The target is H7Y16_07000, a UPF0250 family protein from Betaproteobacteria. Its binding site spreads across several strands and the neighbouring helices and loops, mixing nonpolar side chains with charged ones.

Target sequence: MRCIRNSSKRSCVQERNGKPPEKEEPLATASLIDFPTAFPIKVMGRREGGFTKAVIEIVLRHAPDFAPGTIETRPSREGKYISLTATVNATSREQLDALYQELCDHPTVVMVL

The starting design is a helical minibinder of 73 residues: QDALRKARAQFKFKLKYLYIRNDPEAAREFSEFGFVDLFEELKKVPGTSESEIREIYKELKEEFLKKLKKLLQ

Computed backbone of the complex, before any changes:
């Protein structure tokens, strides 16, 4: 894991160096989202233990009205990964920002969209 | 209606938080069926045309693939 060296390789593997500016921008796209709204979140991770439980716990911390029984699961074509779709009742931009950040930070999560 | 603008705003929000762990097999599998799900959700939005949806989908796919190629190097 030598991305921090930035010796002309994966210094951007985690895409950290340019990320903050996007969040500081008062984008019109953010103001176009009318809350509350149903907001589907797709999270992909390895099928190994704990992934689904972790996602559900994270979602419930940020959206306590989420019903875990409504989560959709779909195995990957090779069966190594699963895709979860959690549709939350998003009430604010700040809620979504925090939820996405925690999902992206969790070690079992491979991709969030 | 502004349904298309709302859908695009949601995609732009997601794009800012698009995160891919260094796991190329997972990224490939997600690209295969994740984008199909997004296209189908956009088609359900009333008042949106398929050509407009296709443009947004193409934009997201290009940015995703660009990030994926960097990750795979």
């Amino acid at each position: 894991m030598r991305c921090i060296r930035n010796s002309s390789k994966r210094s951007c593997v985690q895409e950290r160096n340019g990320k903050p500016p996007e969040k500081e921008e008062p984008l019109a796209t953010a103001s176009l989202i009318d809350f509350p709204t149903a907001f589907p979140i797709k999270v992909m991770g390895r099928r190994e233990g704990g992934f689904t439980k972790a996602v559900i716990e994270i979602v419930l911390r940020h959206a306590p009205d989420f019903a875990p029984g409504t989560i959709e699961t779909r195995p990957s074509r090779e069966g190594k990964y699963i895709s979860l779709t959690a549709t939350v009742n998003a009430t604010s931009r700040e809620q979504l920002d925090a939820l996405y950040q925690e999902l992206c930070d969790h070690p079992t999560v491979v991709m969030v969209l | 209606q502004d349904a298309l603008r709302k859908a695009r705003a949601q995609f732009k929000f997601k794009l800012k938080y698009l995160y891919i762990r260094n796991d190329p097999e997972a990224a490939r599998e997600f690209s295969e069926f994740g984008f199909v799900d997004l296209f189908e959700e956009l088609k359900k939005v009333p008042g949106t045309s398929e050509s407009e949806i296709r443009e947004i989908y193409k934009e997201l796919k290009e940015e995703f693939l660009k990030k994926l190629k960097k990750l795979l190097q």

All structures and binding effects here are computed, and none is measured. Each round alters the working design, meaning the best binder so far, and is compared with it. Substitutions are always in the binder, and the contact partners named belong to the target.

Round 1 makes L71Q in the binder's third helix, which is predicted to leave binding as it is. Neither leucine nor glutamine holds a steady contact with the target, so the added polarity probably goes unnoticed. L71 stays.

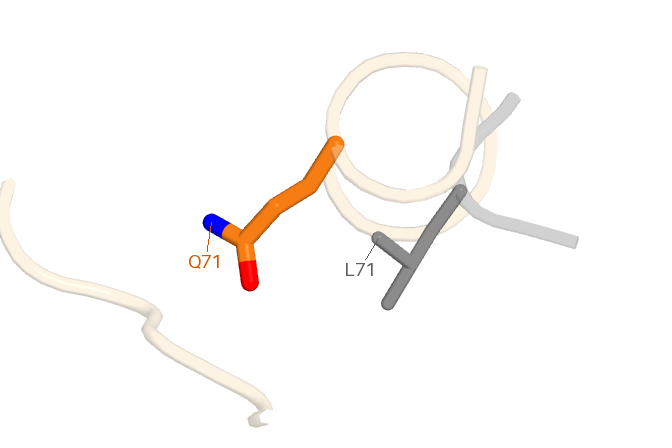
L71Q, with the old binder laid onto the new pose and no target residue close enough to draw; close-ups show old side chains gray, new ones orange and target residues blue. Throughout, dashed lines are the polar contacts of just the one model drawn; the text counts only contacts that most of the models share.

Round 2 tests K14V in the first helix. Verdict: a predicted loss. The lysine packs against the target's F39 and L113 and hydrogen-bonds to the backbone of P40. Short, branched valine has no side-chain donor for that bond, a plausible cause, though the variant cannot be placed reliably on the target. K14 stays.

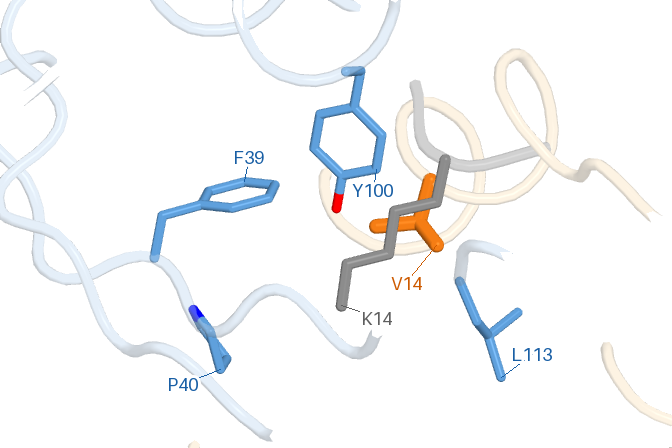
K14V with target residues F39, P40, Y100 and L113.

Round 3 brings I20T, in the loop after the first helix. According to the prediction, it binds better than the working design. Isoleucine rests on the target's M111, whereas threonine only grazes V110 and M111. Binder K6 gains packing against target D34, but the contacts do not really explain the improvement. T20 is carried forward.

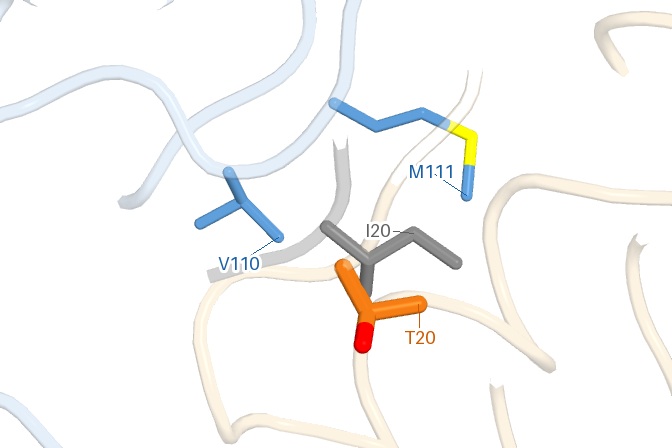
I20T with target residues V110 and M111.

Round 4 makes Q10K in the first helix, which strengthens predicted binding. Glutamine packs on the target's I33 and F39 and hydrogen-bonds to T37. Lysine keeps all this, adds packing on T37 and bonds to the backbone of A38. Its longer chain likely lets it lie along nonpolar surface while its amine reaches a backbone carbonyl. K10 is kept.

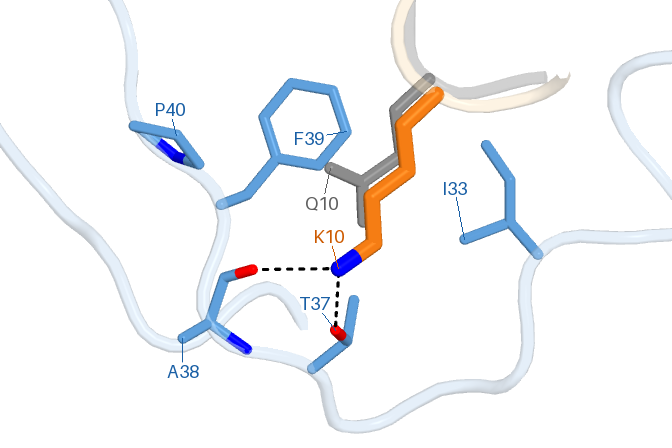
Q10K with target residues I33, T37, A38, F39 and P40.

Round 5 combines A9N, K14R and Y19S. Verdict: a predicted gain, and all three are kept. Asparagine touches the target's L32, as alanine did. Arginine retains the lysine's contacts and adds packing on P40. In the loop, serine gives up tyrosine's contact with target C104, while its backbone now hydrogen-bonds to that of V112. This round alone cannot apportion the credit.

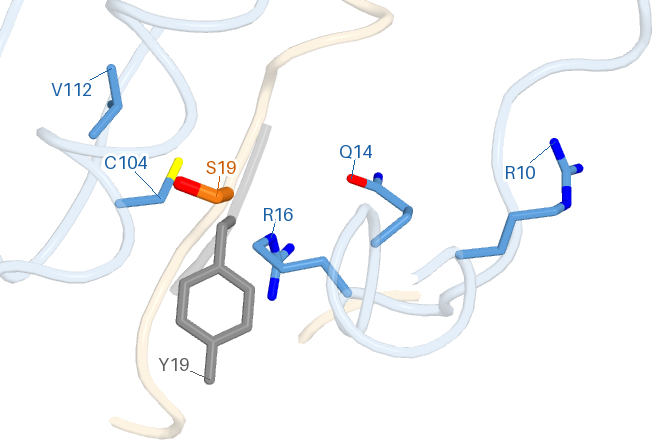
Y19S with target residues including C104 and V112.

Round 6 brings F13N, L18F and F33V. According to the prediction, this variant binds worse, so it is dropped. Binder F13 lies against the target's I33, F39, R93 and L96, of which asparagine reaches only I33. Position 18 touches target M111 and L113 either way, and position 33 trades P75 and S76 for R74. Putting a small polar residue into a largely nonpolar patch at 13 is a reasonable suspect, but it is not isolated.

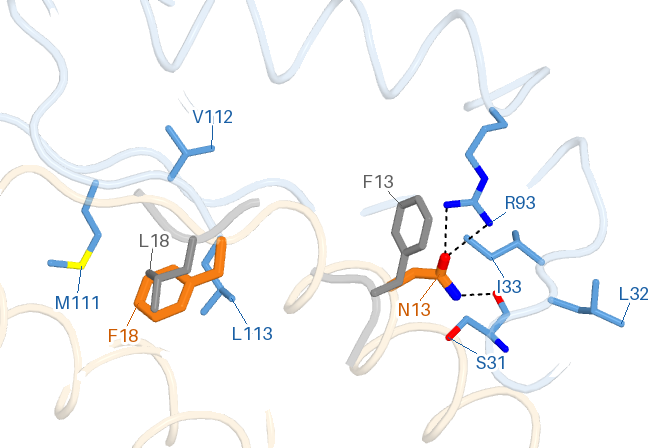
F13N and L18F with target residues including I33, R93, M111 and L113.

Round 7 makes T20I, which leaves predicted binding about the same. Both residues pack on the target's M111, and losing threonine's hydrogen bond to the V110 backbone has no clear cost. Since this reverses round 3 without undoing its gain, threonine's advantage seems to depend on the surrounding sequence. T20 stays.

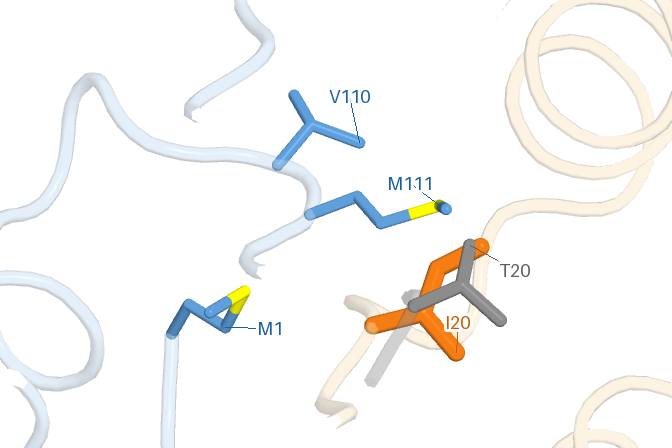
T20I with target residues M1, V110 and M111.

Round 8 tests F33I in the second helix. Verdict: a predicted gain. Phenylalanine packs on the target's P75 and S76, while isoleucine only brushes K42, M44, R74 and S83. Meanwhile binder E25, A27 and E29 pick up packing on target Y81, M111 and M44 respectively, although some other contacts go. Removing the ring may let the helix settle differently. The isoleucine is kept.

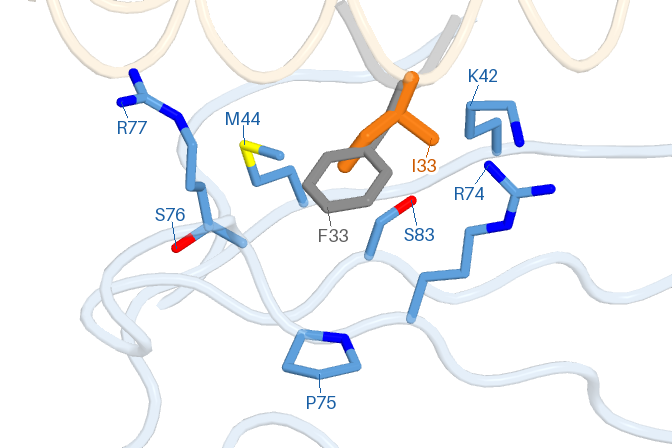
F33I with target residues including K42, M44, R74, P75, S76 and S83.

Round 9 brings R14K. According to the prediction, it binds far worse. Lysine preserves the charge, the packing on target F39 and L113 and the bond to the P40 backbone, but it no longer packs on P40. Binder Y17, L18 and S19 also lose contacts with target L96, L113 and V112 respectively. Arginine's broad, flat guanidinium group may seat this whole stretch, which suggests it mattered in round 5. R14 stays.

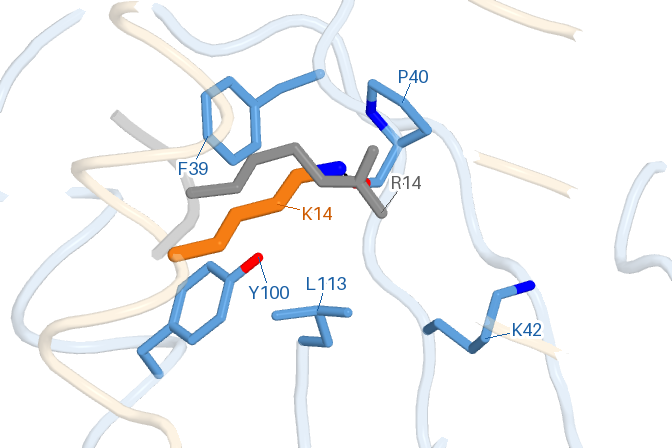
R14K with target residues F39, P40, K42, Y100 and L113.

Round 10 makes F13D, R14V and A27Y, which together sharply weaken predicted binding and are dropped. No trustworthy pose emerges, so we can reason only from the old contacts. Aspartate brings charge to the target's L32, I33 and F39, valine removes arginine's hold on P40, and tyrosine adds bulk where alanine meets M111. Any of them could contribute.

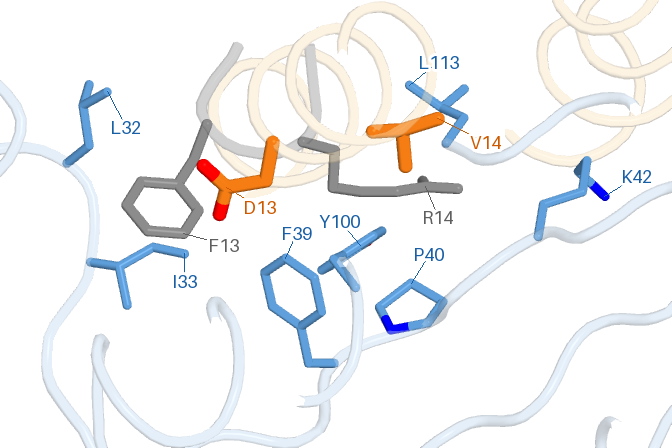
F13D and R14V, laid onto the earlier design's pose, with target residues including L32, I33, F39 and P40.

Round 11 tests D37S in the second helix. Verdict: a predicted loss. Aspartate forms salt bridges with the target's K42 and R74, whereas serine offers just a hydrogen bond to K42. This positively charged spot appears to want a negative partner. D37 stays.

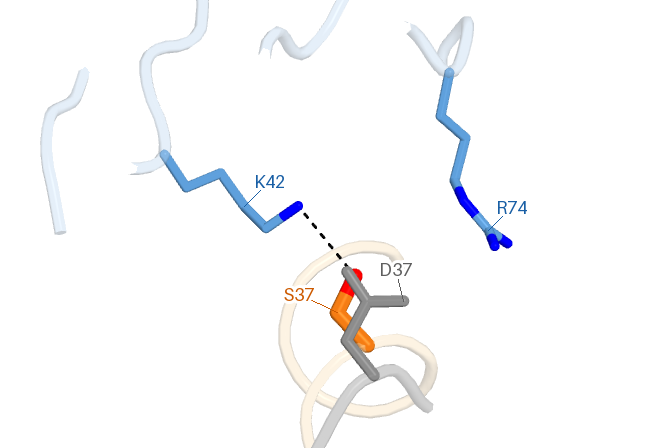
D37S with target residues K42 and R74.

Round 12 brings R14Y, D37Q and Q73D. According to the prediction, the variant binds far worse, and it is dropped. Tyrosine keeps the target's F39 and L113 and the P40 backbone bond but loses packing on P40. Glutamine touches K42 without the salt bridges, position 73 has no lasting contact either way, and the binder shifts on the target. Rounds 9 and 11 make the first two substitutions the likelier causes.

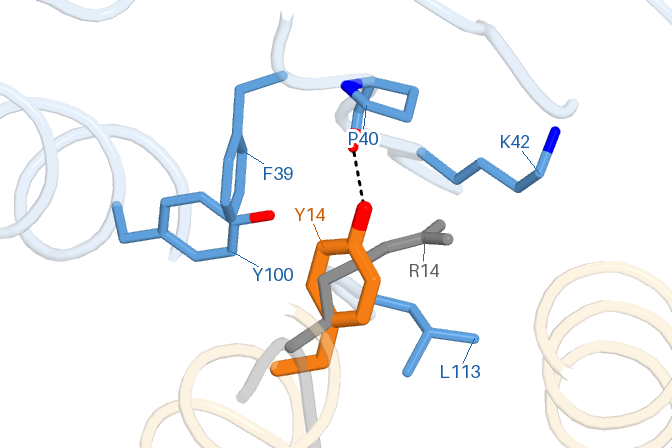
R14Y with target residues F39, P40, K42, Y100 and L113.

Round 13 makes K16S in the first helix, leaving predicted binding essentially unchanged. Lysine packs on the target's T29 but sits near the like-charged R93. Serine removes that repulsion along with most of the contact, and the two effects may cancel. K16 stays.

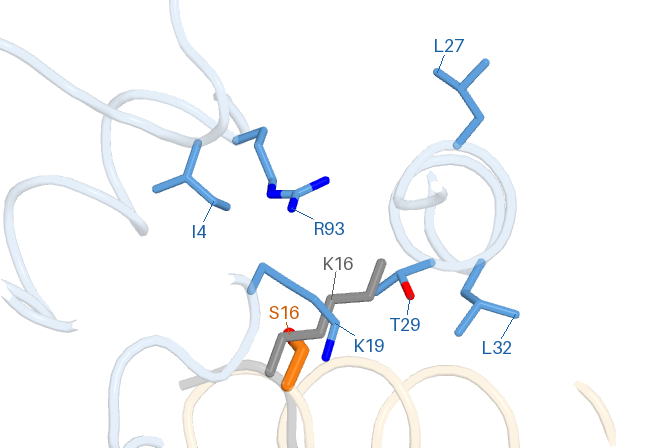
K16S with target residues including T29 and R93.

Round 14 tests N22G in the loop. Verdict: a predicted gain. Neither residue touches the target steadily, though the binder's I33 now packs on target S83. Glycine allows unusual backbone angles and may ease the turn into the second helix, but the contacts cannot establish that. G22 is kept.

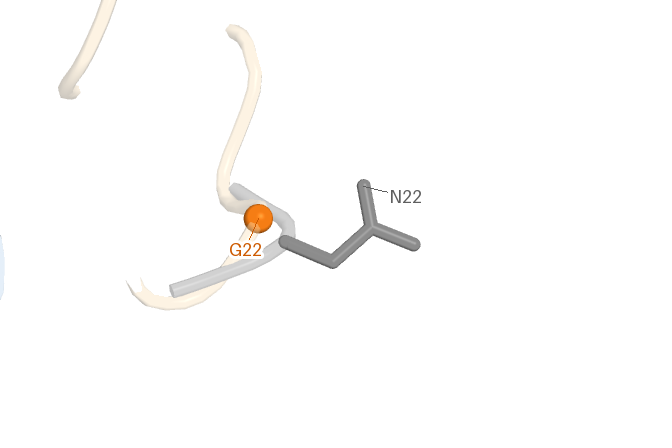
N22G, with no target residue close enough to draw.

Round 15 brings F13L, K16E and G34V. According to the prediction, this variant binds better, and it becomes the working design. Leucine retains the target's I33 and F39 and exchanges R93 and L96 for T29 and A30. Glutamate turns the repulsion with R93 into a salt bridge and hydrogen-bonds to T29. Valine packs on K42 and L113, where glycine merely skimmed K42. Binder Y17 also gains a hydrogen bond to R93. Each change is plausible, but they are judged only together.

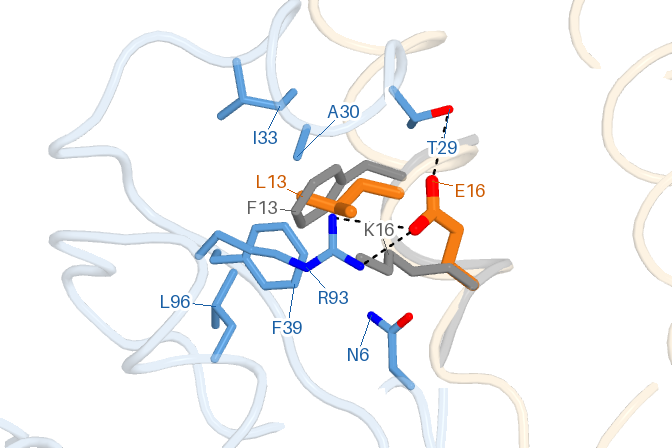
F13L and K16E with target residues including T29, A30, I33, F39 and R93.

Round 16 makes S19Y, which leaves predicted binding where it was. The ring adds packing on the target's C104, V110 and V112, and the backbone bond to V112 persists. That bond evidently does not need serine, and the extra contact brings no clear benefit. S19 stays.

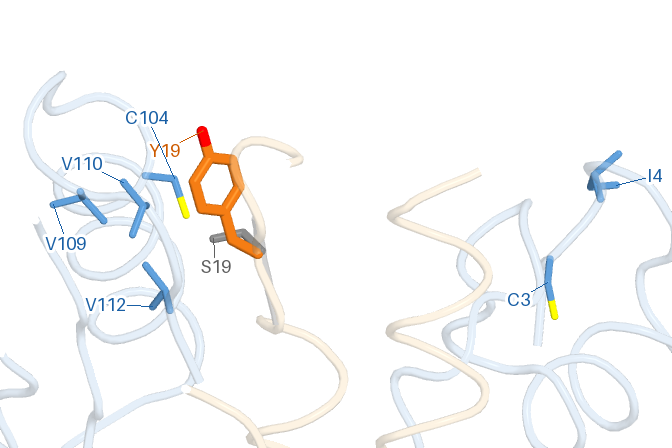
S19Y with target residues including C104, V110 and V112.

Round 17 tests E16V. Verdict: neutral, as predicted by the computation. Valine gives up the salt bridge to the target's R93 and the bond to T29, and is left hardly touching R93. Those attractive-looking contacts thus seem dispensable, pointing to the other two substitutions for round 15's gain. E16 stays.

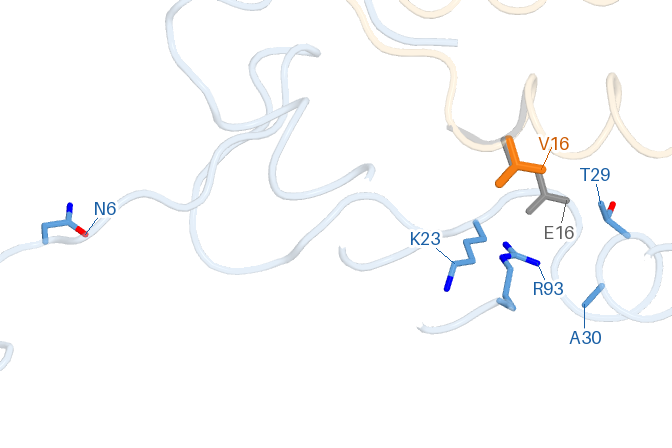
E16V with target residues including T29 and R93.

Round 18 brings T20Y. According to the prediction, it binds about as well as the working design. Tyrosine lies on the target's M111 just as threonine does, while binder E25 loses its salt bridge to target K80. As in round 7, position 20 appears tolerant by this stage. T20 stays.

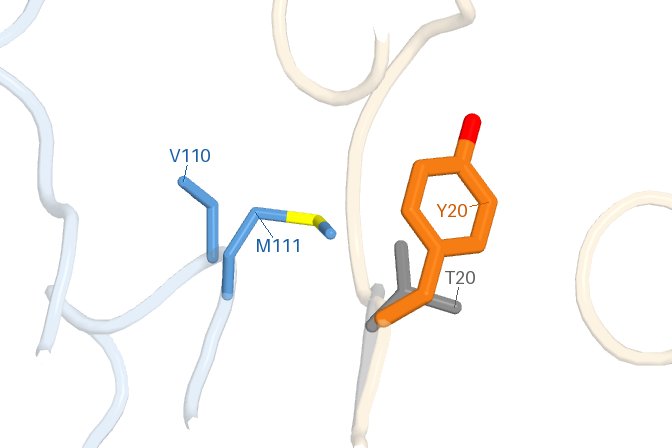
T20Y with target residues V110 and M111.

Round 19 makes R21S in the loop, with little change in predicted binding. Arginine's hydrogen bonds to the backbone of target C104, H106 and V109 disappear. Serine touches M1 and retains both the packing on V110 and the backbone-to-backbone bond with it, which may be the part that counts. R21 stays.

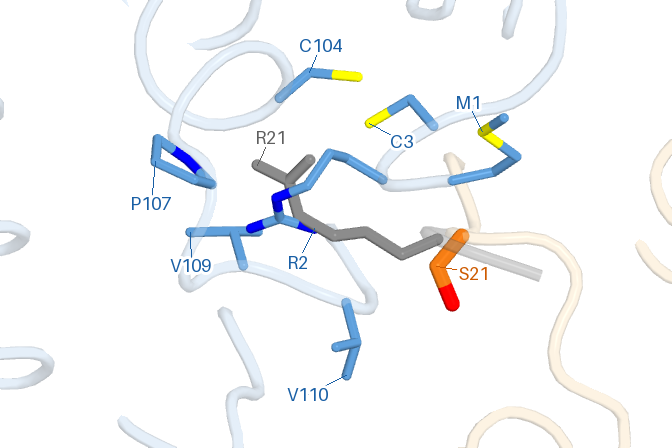
R21S with target residues including M1, C104, V109 and V110.

The best design overall is the one from round 15, carrying A9N, Q10K, F13L, K14R, K16E, Y19S, I20T, N22G, F33I and G34V. It is predicted to bind far better than the starting design, with a confidently modelled interface.

Final sequence: QDALRKARNKFKLRLEYLSTRGDPEAAREFSEIVFVDLFEELKKVPGTSESEIREIYKELKEEFLKKLKKLLQ

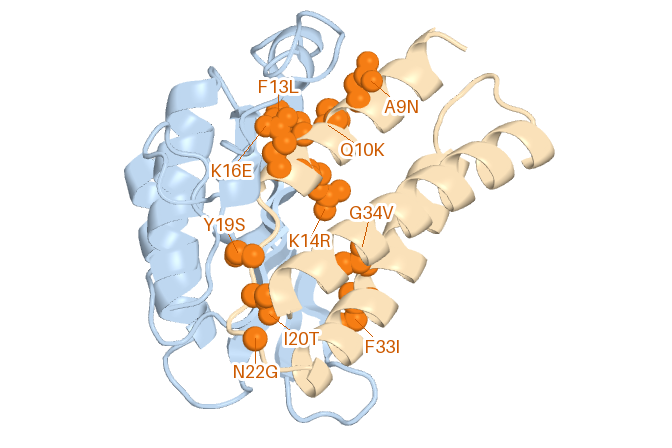
The final complex, with the target pale blue, the binder pale orange and side chains that differ from the start as orange spheres.

What does this target want from a binder? Above all, the predictions favor arginine at binder position 14, lying across the target's F39, P40 and L113; even lysine is a poor replacement. They also favor lysine at 10, reaching target T37 and the A38 backbone, and aspartate at 37, facing target K42 and R74. Less certainly, position 13 suits a nonpolar residue such as leucine against the target's I33 and F39.

In the binder's loop, the favored arrangement has glycine at 22, with the backbone of 19 and 21 bonded to target V112 and V110. In the second helix, isoleucine is preferred to phenylalanine at 33, and valine at 34 belongs to a successful combination. Binder Y17, against target R93, L96, D97 and Y100, and F30, against M44 and M111, are central to the modelled interface but are never varied.

Avoid replacing the arginine at 14 or neutralizing 37, and be wary of small polar or charged residues at 13. Positions 16, 19, 20 and 21 accept quite different side chains in the later designs, so adding contacts there is not by itself expected to improve binding.